# Substitutions in a minibinder against a Paraburkholderia acyl carrier protein

Target, acyl carrier protein from Paraburkholderia: MIETAVQKAIALQFGLGDASVNLDAPLSEYDADSLDLVELVMTIEDELDIEIPDDEFGDITLGTKLAGLTGRKLVEIATKFKG

Starting design, a 94-residue minibinder: SDLLERLISRYDRRLLKRYARFLRNEAKHYSEDDDLSVDEIIEKLEDLADKILKRLDRLLKEIGLSEREIERYKRYIRENVYEIEEEILEKKNQ

The two are predicted to dock like this:
């Protein structure tokens, strides 16, 4: 399932407990930076066997965009490309 | 960590390409900031590249690559940085 794949990717990236990730929490709560997001997206792509275009994340490299980004948003994006 | 090893081994070329594209996108954003000089843009780009190189060094050592192989991957990143910097300098000399 897409939600499970995203939860596992976040847990792996930030060393969190398995399957306990709150998808509605902003990634900034894990002290994520832009490189964490690059790696996280690649993990999601591999788990789901999809390719997510870079423009889906807008200006993620600007701190304000990352501050509001959640795992739920990543689920929404991944769903668009899991077709 | 078998899961981490699988992710790293699957991503070796894709990760390098994603880092290179990330560097290029960041350089573009820095260049659009009128408050940054050319020297400041280059410094920010090199700082970002150093972070990437440190992450690569750590990840590739964890999966057991030789120092020679790790240096080849790091050189790919450095060559991309050099190309981006030349483009920035060339553009500002117009």
């Amino acid at each position: 399932m897409i939600e499970t794949a995203v939860q596992k990717a976040i847990a792996l990236q930030f060393g969190l407990g398995d399957a306990s990730v709150n998808l509605d929490a902003p990634l900034s709560e894990y002290d994520a930076d832009s490189l964490d997001l690059v790696e996280l997206v690649m993990t999601i792509e591999d788990e789901l066997d999809i390719e997510i275009p870079d423009d889906e994340f807008g200006d993620i490299t600007l701190g304000t965009k990352l501050a509001g980004l959640t795992g739920r948003k990543l689920v929404e994006i991944a769903t668009k490309f899991k077709g | 960590s078998d899961l981490l090893e699988r992710l790293i081994s699957r991503y070796d070329r894709r990760l390098l390409k994603r880092y290179a594209r990330f560097l290029r996108n960041e350089a573009k954003h820095y260049s659009e900031d009128d408050d940054l000089s050319v020297d400041e843009i280059i410094e920010k780009l090199e700082d970002l590249a150093d972070k990437i190189l440190k992450r690569l060094d750590r990840l590739l050592k964890e999966i057991g690559l030789s120092e020679r192989e790790i240096e080849r991957y790091k050189r790919y990143i450095r060559e991309n940085v050099y190309e981006i910097e030349e483009e920035i300098l060339e553009k500002k000399n117009q």

The target site is mostly helical. It mixes acidic residues (Asp33, Asp36, Glu39, Glu45, Asp46, Asp54) with hydrophobic ones (Leu35, Val38, Met42, Ile52, Phe57, Leu62) and small or polar ones (Ser34, Gly58, Thr61, Gly63, Thr64).

Every structure and binding effect described here is computed rather than measured. Each variant is made from the running best, initially the starting design, which has no reliable placement on the target. Substitutions always refer to the binder.

## Binder helix 2 around positions 21 and 22

The p.Arg10Gly + p.Arg21Gly variant's predicted affinity stays about level with the running best. The binder loses two positive side chains, one in a loop and one in helix 2. Neither design settles into a credible complex, so there are no contacts to compare, and the starting design stays.

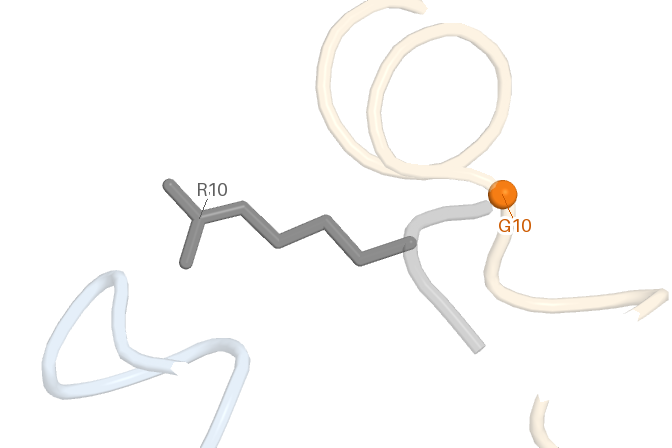
Close-up of p.Arg10Gly, with the old binder laid onto the new pose, the old side chain gray and the new one orange; target residues, blue in these close-ups, are too distant to appear. Each close-up shows one of several predicted models, with close polar atoms joined by dashes; a bond that most other predictions lack is treated as absent in the text.

The model suggests that p.Arg21Lys + p.Glu26Gln leaves affinity for the target lower than before. Both sit in helix 2, where the first keeps a positive charge and the second removes a negative one. The placement remains uncertain, so contacts cannot explain the loss, and neither substitution can be blamed alone.

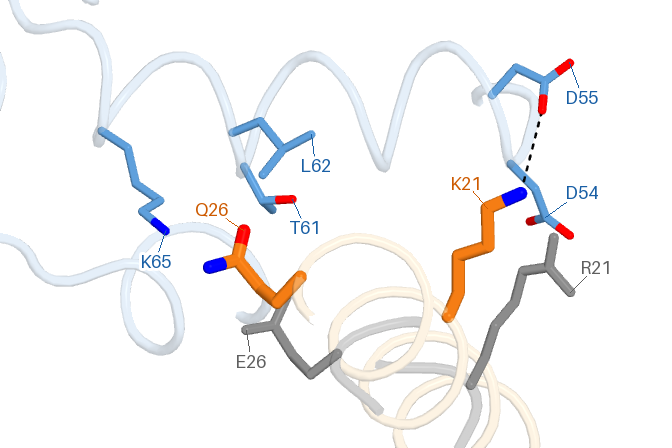
Close-up of p.Arg21Lys + p.Glu26Gln with target Asp54, Asp55, Thr61, Leu62 and Lys65.

If p.Phe22Leu is engineered into this binder, the target is expected to find it a tighter partner. A well-defined complex now appears, with binder Leu22 in helix 2 resting against target Ser34. Leucine remains hydrophobic but is smaller than phenylalanine, which may let the helix seat more closely. This variant becomes the running best.

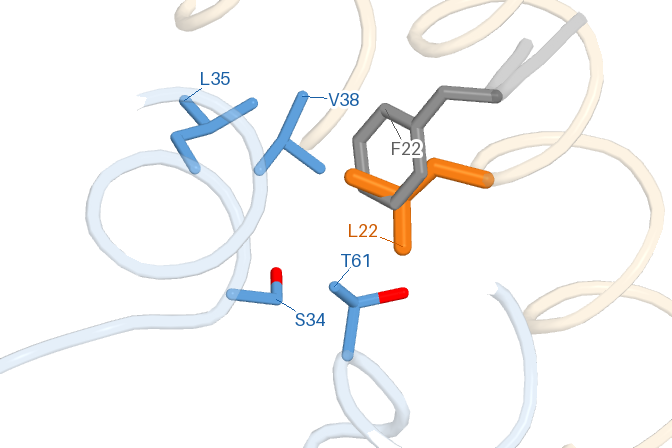
Close-up of p.Phe22Leu with target Ser34, Leu35, Val38 and Thr61.

Were the binder to take on p.Arg21Asn, the predicted result would be an improvement in binding. Binder Arg21 lies against target Asp54 and forms a salt bridge with it, whereas Asn21 only grazes it. Binder Lys17 now pairs with that aspartate, and binder Glu26 gains contact with target Leu62. A shorter, neutral side chain may give Lys17, one helical turn away, room to supply the charge. The substitution is carried forward.

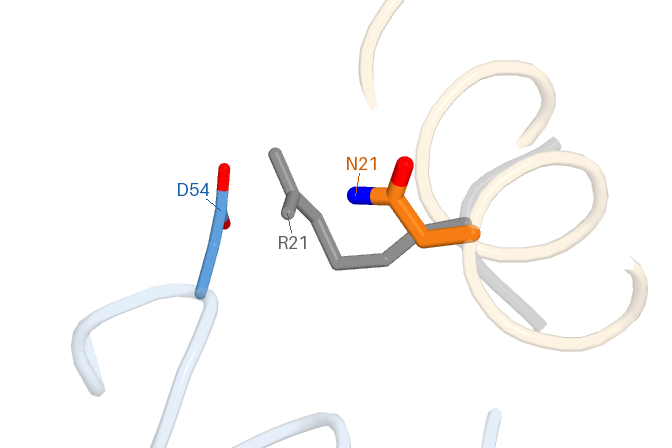
Close-up of p.Arg21Asn with target Asp54.

## The surface around target Met42

For p.Arg14Tyr, modelled binding to the target is far lower. Binder Arg14, in helix 2, only brushes target Met42 and Glu45, yet with tyrosine the binder has no dependable placement. Such light contacts do not explain so large a loss, though a positive charge near this acidic surface may matter even without close contact. Arg14 stays.

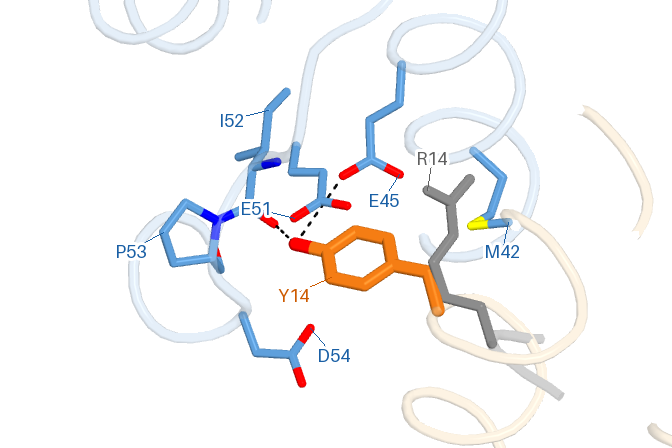
Close-up of p.Arg14Tyr with target Met42, Glu45, Glu51, Ile52, Pro53 and Asp54.

With p.Arg18Tyr in place, the binder is predicted to underperform the running best by a wide margin. Binder Arg18 reaches from helix 2 to lie against target Met42 and Phe57, forms salt bridges with target Glu45 and Asp54, and hydrogen-bonds to the backbone of target Ile52. The variant yields no convincing complex. Tyrosine offers a nonpolar surface, but presumably cannot replace a charged guanidinium group that serves several acceptors at once. Arg18 is retained.

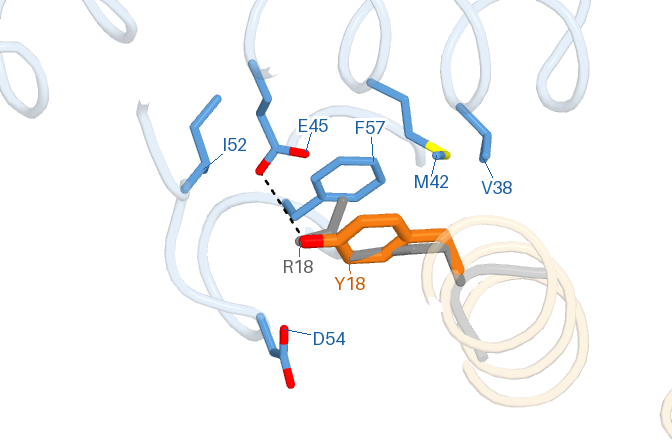
Close-up of p.Arg18Tyr with target Val38, Met42, Glu45, Ile52, Asp54 and Phe57.

The p.Leu15Val variant's computed affinity sinks below the running best. Both side chains touch target Met42 from helix 2, but contacts shift elsewhere. Binder Asn21 gains a hydrogen bond to target Asp54, and binder Leu22 meets target Leu35 and Val38. Meanwhile, binder Lys17 and Arg55 lose their salt bridges to target Asp54 and Asp33, respectively, and binder Glu26 leaves target Leu62. The shorter, beta-branched valine may seat the helix differently, at a net cost.

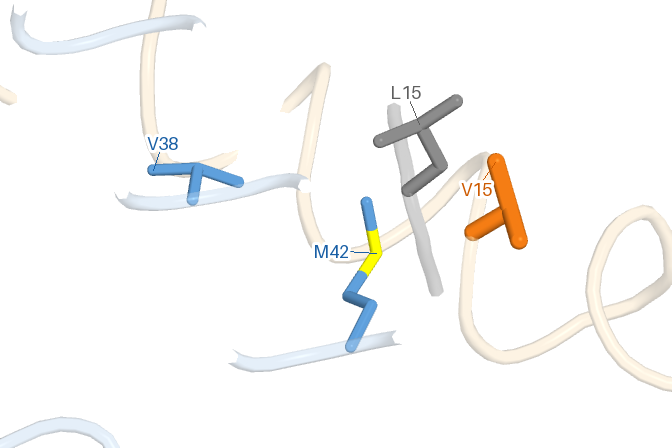
Close-up of p.Leu15Val with target Val38 and Met42.

The model suggests that p.Leu15Phe leaves affinity lower than that of the running best. Where binder Leu15 rests on target Met42, the phenylalanine variant cannot be placed with confidence. Since a smaller and a larger hydrophobic residue both do worse, shape seems to matter here as well as hydrophobicity. Leu15 stays.

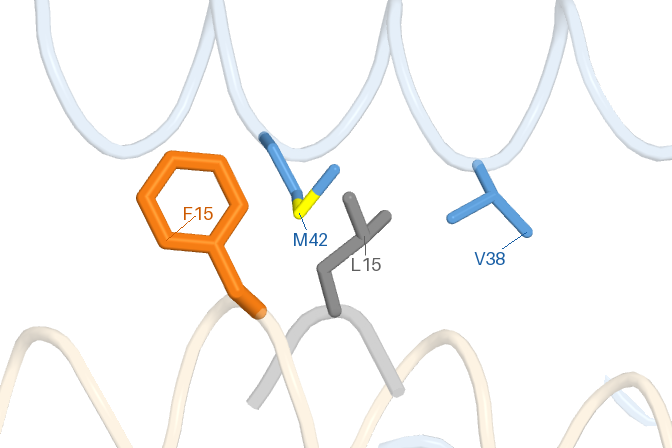
Close-up of p.Leu15Phe with target Val38 and Met42.

## Binder helix 3 and the surface around target Thr64

If p.Asp47Asn + p.Leu60Phe is built into this binder, the target is predicted to find it a tighter partner. Both positions lie in helix 3, and neither keeps a consistent contact with the target before or after, so contacts do not explain the gain. Removing a negative charge could ease repulsion from the acidic target, and phenylalanine could alter the binder's internal packing, but the two effects are not separated. Both substitutions enter the running best.

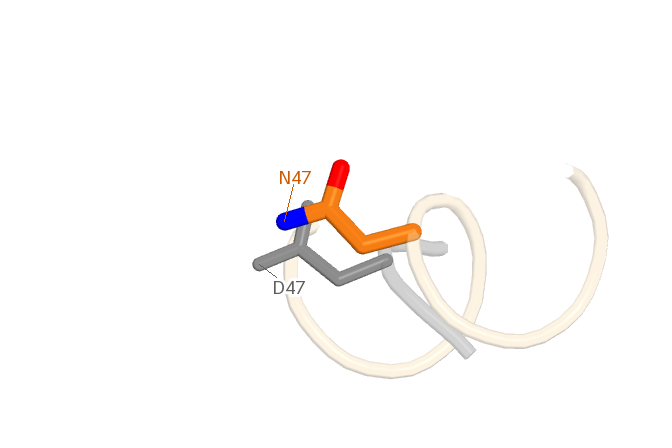
Close-up of p.Asp47Asn, with no target residue near enough to be drawn.

Were the binder to take on p.Leu15Val + p.His29Tyr, the expected result would be a loss of binding. In helix 2, binder Tyr29 keeps the histidine's contact with target Thr64 and adds target Leu62. Binder Val15 still meets target Met42, and binder Tyr19 gains packing against target Glu39. These added contacts do not account for the loss. Valine was already unfavorable alone, so the effect of Tyr29 remains unclear, and neither is kept.

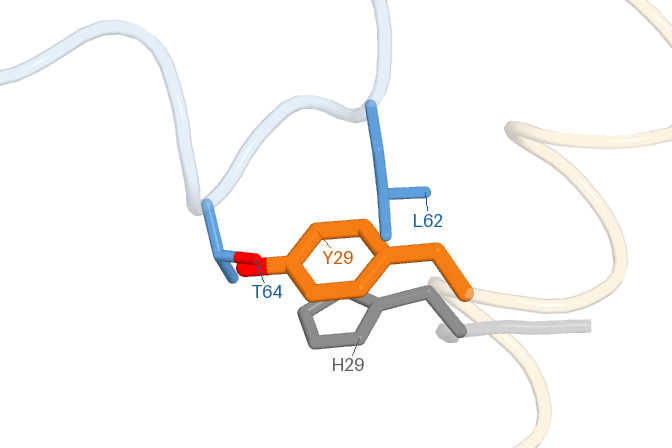
Close-up of p.His29Tyr with target Leu62 and Thr64.

For p.His29Ile, predicted binding to the target is much lower. Binder position 29 trades target Thr64 for Leu62, binder Asn25 also meets that leucine, and the salt bridge from binder Lys17 to target Asp54 disappears. The branched hydrophobic side chain may draw this end of helix 2 into a less favorable position. His29 stays.

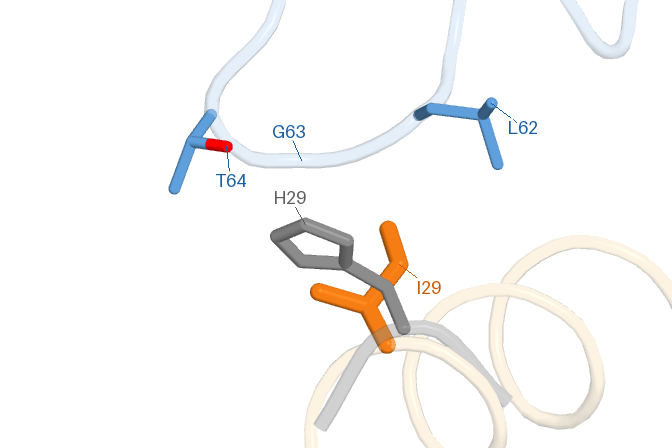
Close-up of p.His29Ile with target Leu62, Gly63 and Thr64.

## The stretch from target Asp33 to Glu39

With p.Lys51Asp in place, the modelled binder falls far short of the running best. Binder Lys51, in helix 3, forms a salt bridge with target Asp33, and after the charge reversal no reliable complex emerges. Aspartate would face another carboxylate, so attraction probably turns into repulsion. The lysine is kept.

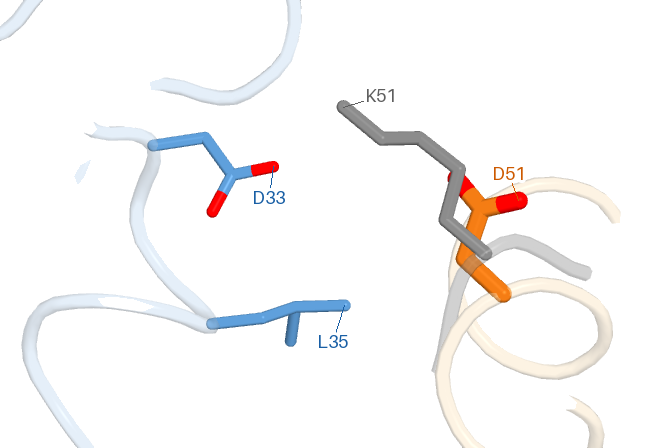
Close-up of p.Lys51Asp with target Asp33 and Leu35.

The p.Tyr19His variant's predicted affinity sinks far below the running best. Binder Tyr19, in helix 2, covers target Leu35 and Val38 and hydrogen-bonds to target Glu39. With histidine, the binder's placement becomes uncertain. The smaller, more polar ring is likely a poor match for these aliphatic side chains, and the substitution is dropped.

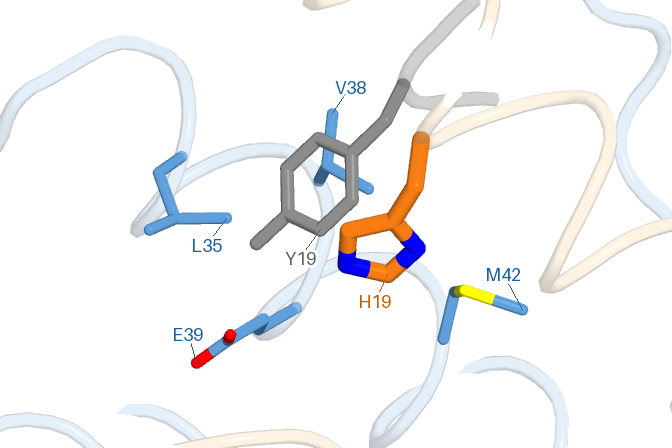
Close-up of p.Tyr19His with target Leu35, Val38, Glu39 and Met42.

The model suggests that p.Leu16Thr + p.Tyr19Phe leaves affinity for the target far higher than before. Binder Phe19 stays against target Leu35 and Val38 but, lacking the hydroxyl, gives up the hydrogen bond to target Glu39. Binder Glu26 gains a hydrogen bond to target Ser34, and binder Leu59 comes to rest on target Glu39. This suggests that the ring matters more than its hydroxyl. Binder position 16, also in helix 2, has no lasting target contact with either side chain but could act indirectly, so the credit belongs to the pair. Both are carried forward.

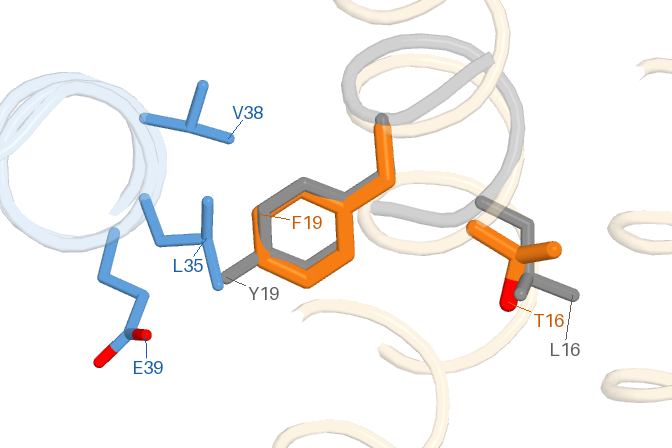
Close-up of p.Leu16Thr + p.Tyr19Phe with target Leu35, Val38 and Glu39.

## Between target Ser34 and Gly63

If p.Glu26Ala + p.Val38Ala is engineered into this binder, the target is expected to find it a looser partner. Binder Glu26 lies against target Leu62 and hydrogen-bonds to target Ser34 and the Gly63 backbone, whereas alanine scarcely reaches the leucine. Binder position 38, in helix 3, makes no consistent target contact in either form. New contacts from binder Arg18 to target Val38 and from binder Asn21 to target Asp54 apparently do not compensate. The lost hydrogen bonds are a plausible cause, though an effect within helix 3 is not excluded. The running best stands.

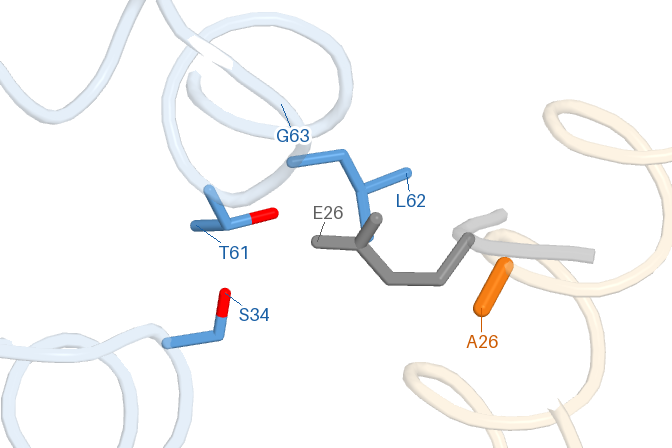
Close-up of p.Glu26Ala with target Ser34, Thr61, Leu62 and Gly63.

Were the binder to take on p.Phe19Leu + p.Glu26Val, the computed result would be a large loss of binding. The pair removes both the ring over target Leu35 and Val38 and the carboxylate that engages target Ser34 and Gly63, and the binder no longer finds a clear placement. Either loss could contribute, and neither substitution is kept.

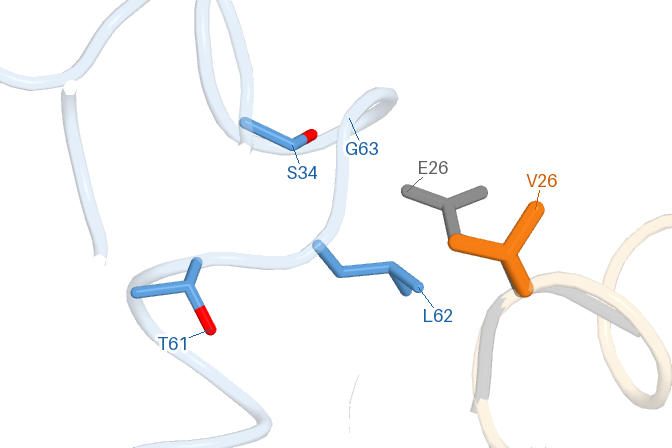
Close-up of p.Glu26Val, with the variant laid onto the earlier design's pose, beside target Ser34, Thr61, Leu62 and Gly63.

## The whole interface

The best design overall carries p.Leu16Thr + p.Tyr19Phe + p.Arg21Asn + p.Phe22Leu + p.Asp47Asn + p.Leu60Phe. It is predicted to bind far better than the start, through a confidently modelled interface.

Final design: SDLLERLISRYDRRLTKRFANLLRNEAKHYSEDDDLSVDEIIEKLENLADKILKRLDRLFKEIGLSEREIERYKRYIRENVYEIEEEILEKKNQ

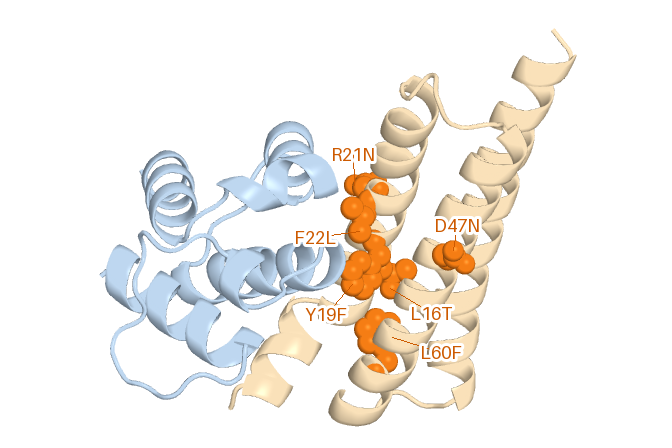
The whole final complex, with the target pale blue, the binder pale orange and the side chains that differ from the start as orange spheres.

The predictions favor a binder whose helix 2 sets closely fitting nonpolar side chains against the target: Tyr11 and Leu15 on target Met42, a hydrophobic aromatic ring at 19 over target Leu35 and Val38, and leucine rather than phenylalanine at 22 beside target Ser34. From helix 3, binder Ile52 and Leu59 add packing on target Leu35 and Glu39, respectively.

Around that center, they favor positive charges facing the target's acids. In the final model, binder Arg14 pairs with target Glu45 and Asp46, binder Arg18 with target Glu45 and Asp54, and binder Arg55 with target Asp36 and Glu39. Placement matters, since neutral asparagine does better than arginine at binder position 21. Farther along, the favored design keeps a hydrogen-bonding glutamate at 26 for target Ser34 and Gly63, and histidine at 29 against target Thr64.

On the binder, the predictions argue against tyrosine at 14 or 18, valine or phenylalanine at 15, histidine at 19, isoleucine at 29 and aspartate at 51. Replacing binder Glu26 also looks unfavorable, although that evidence comes only from paired substitutions.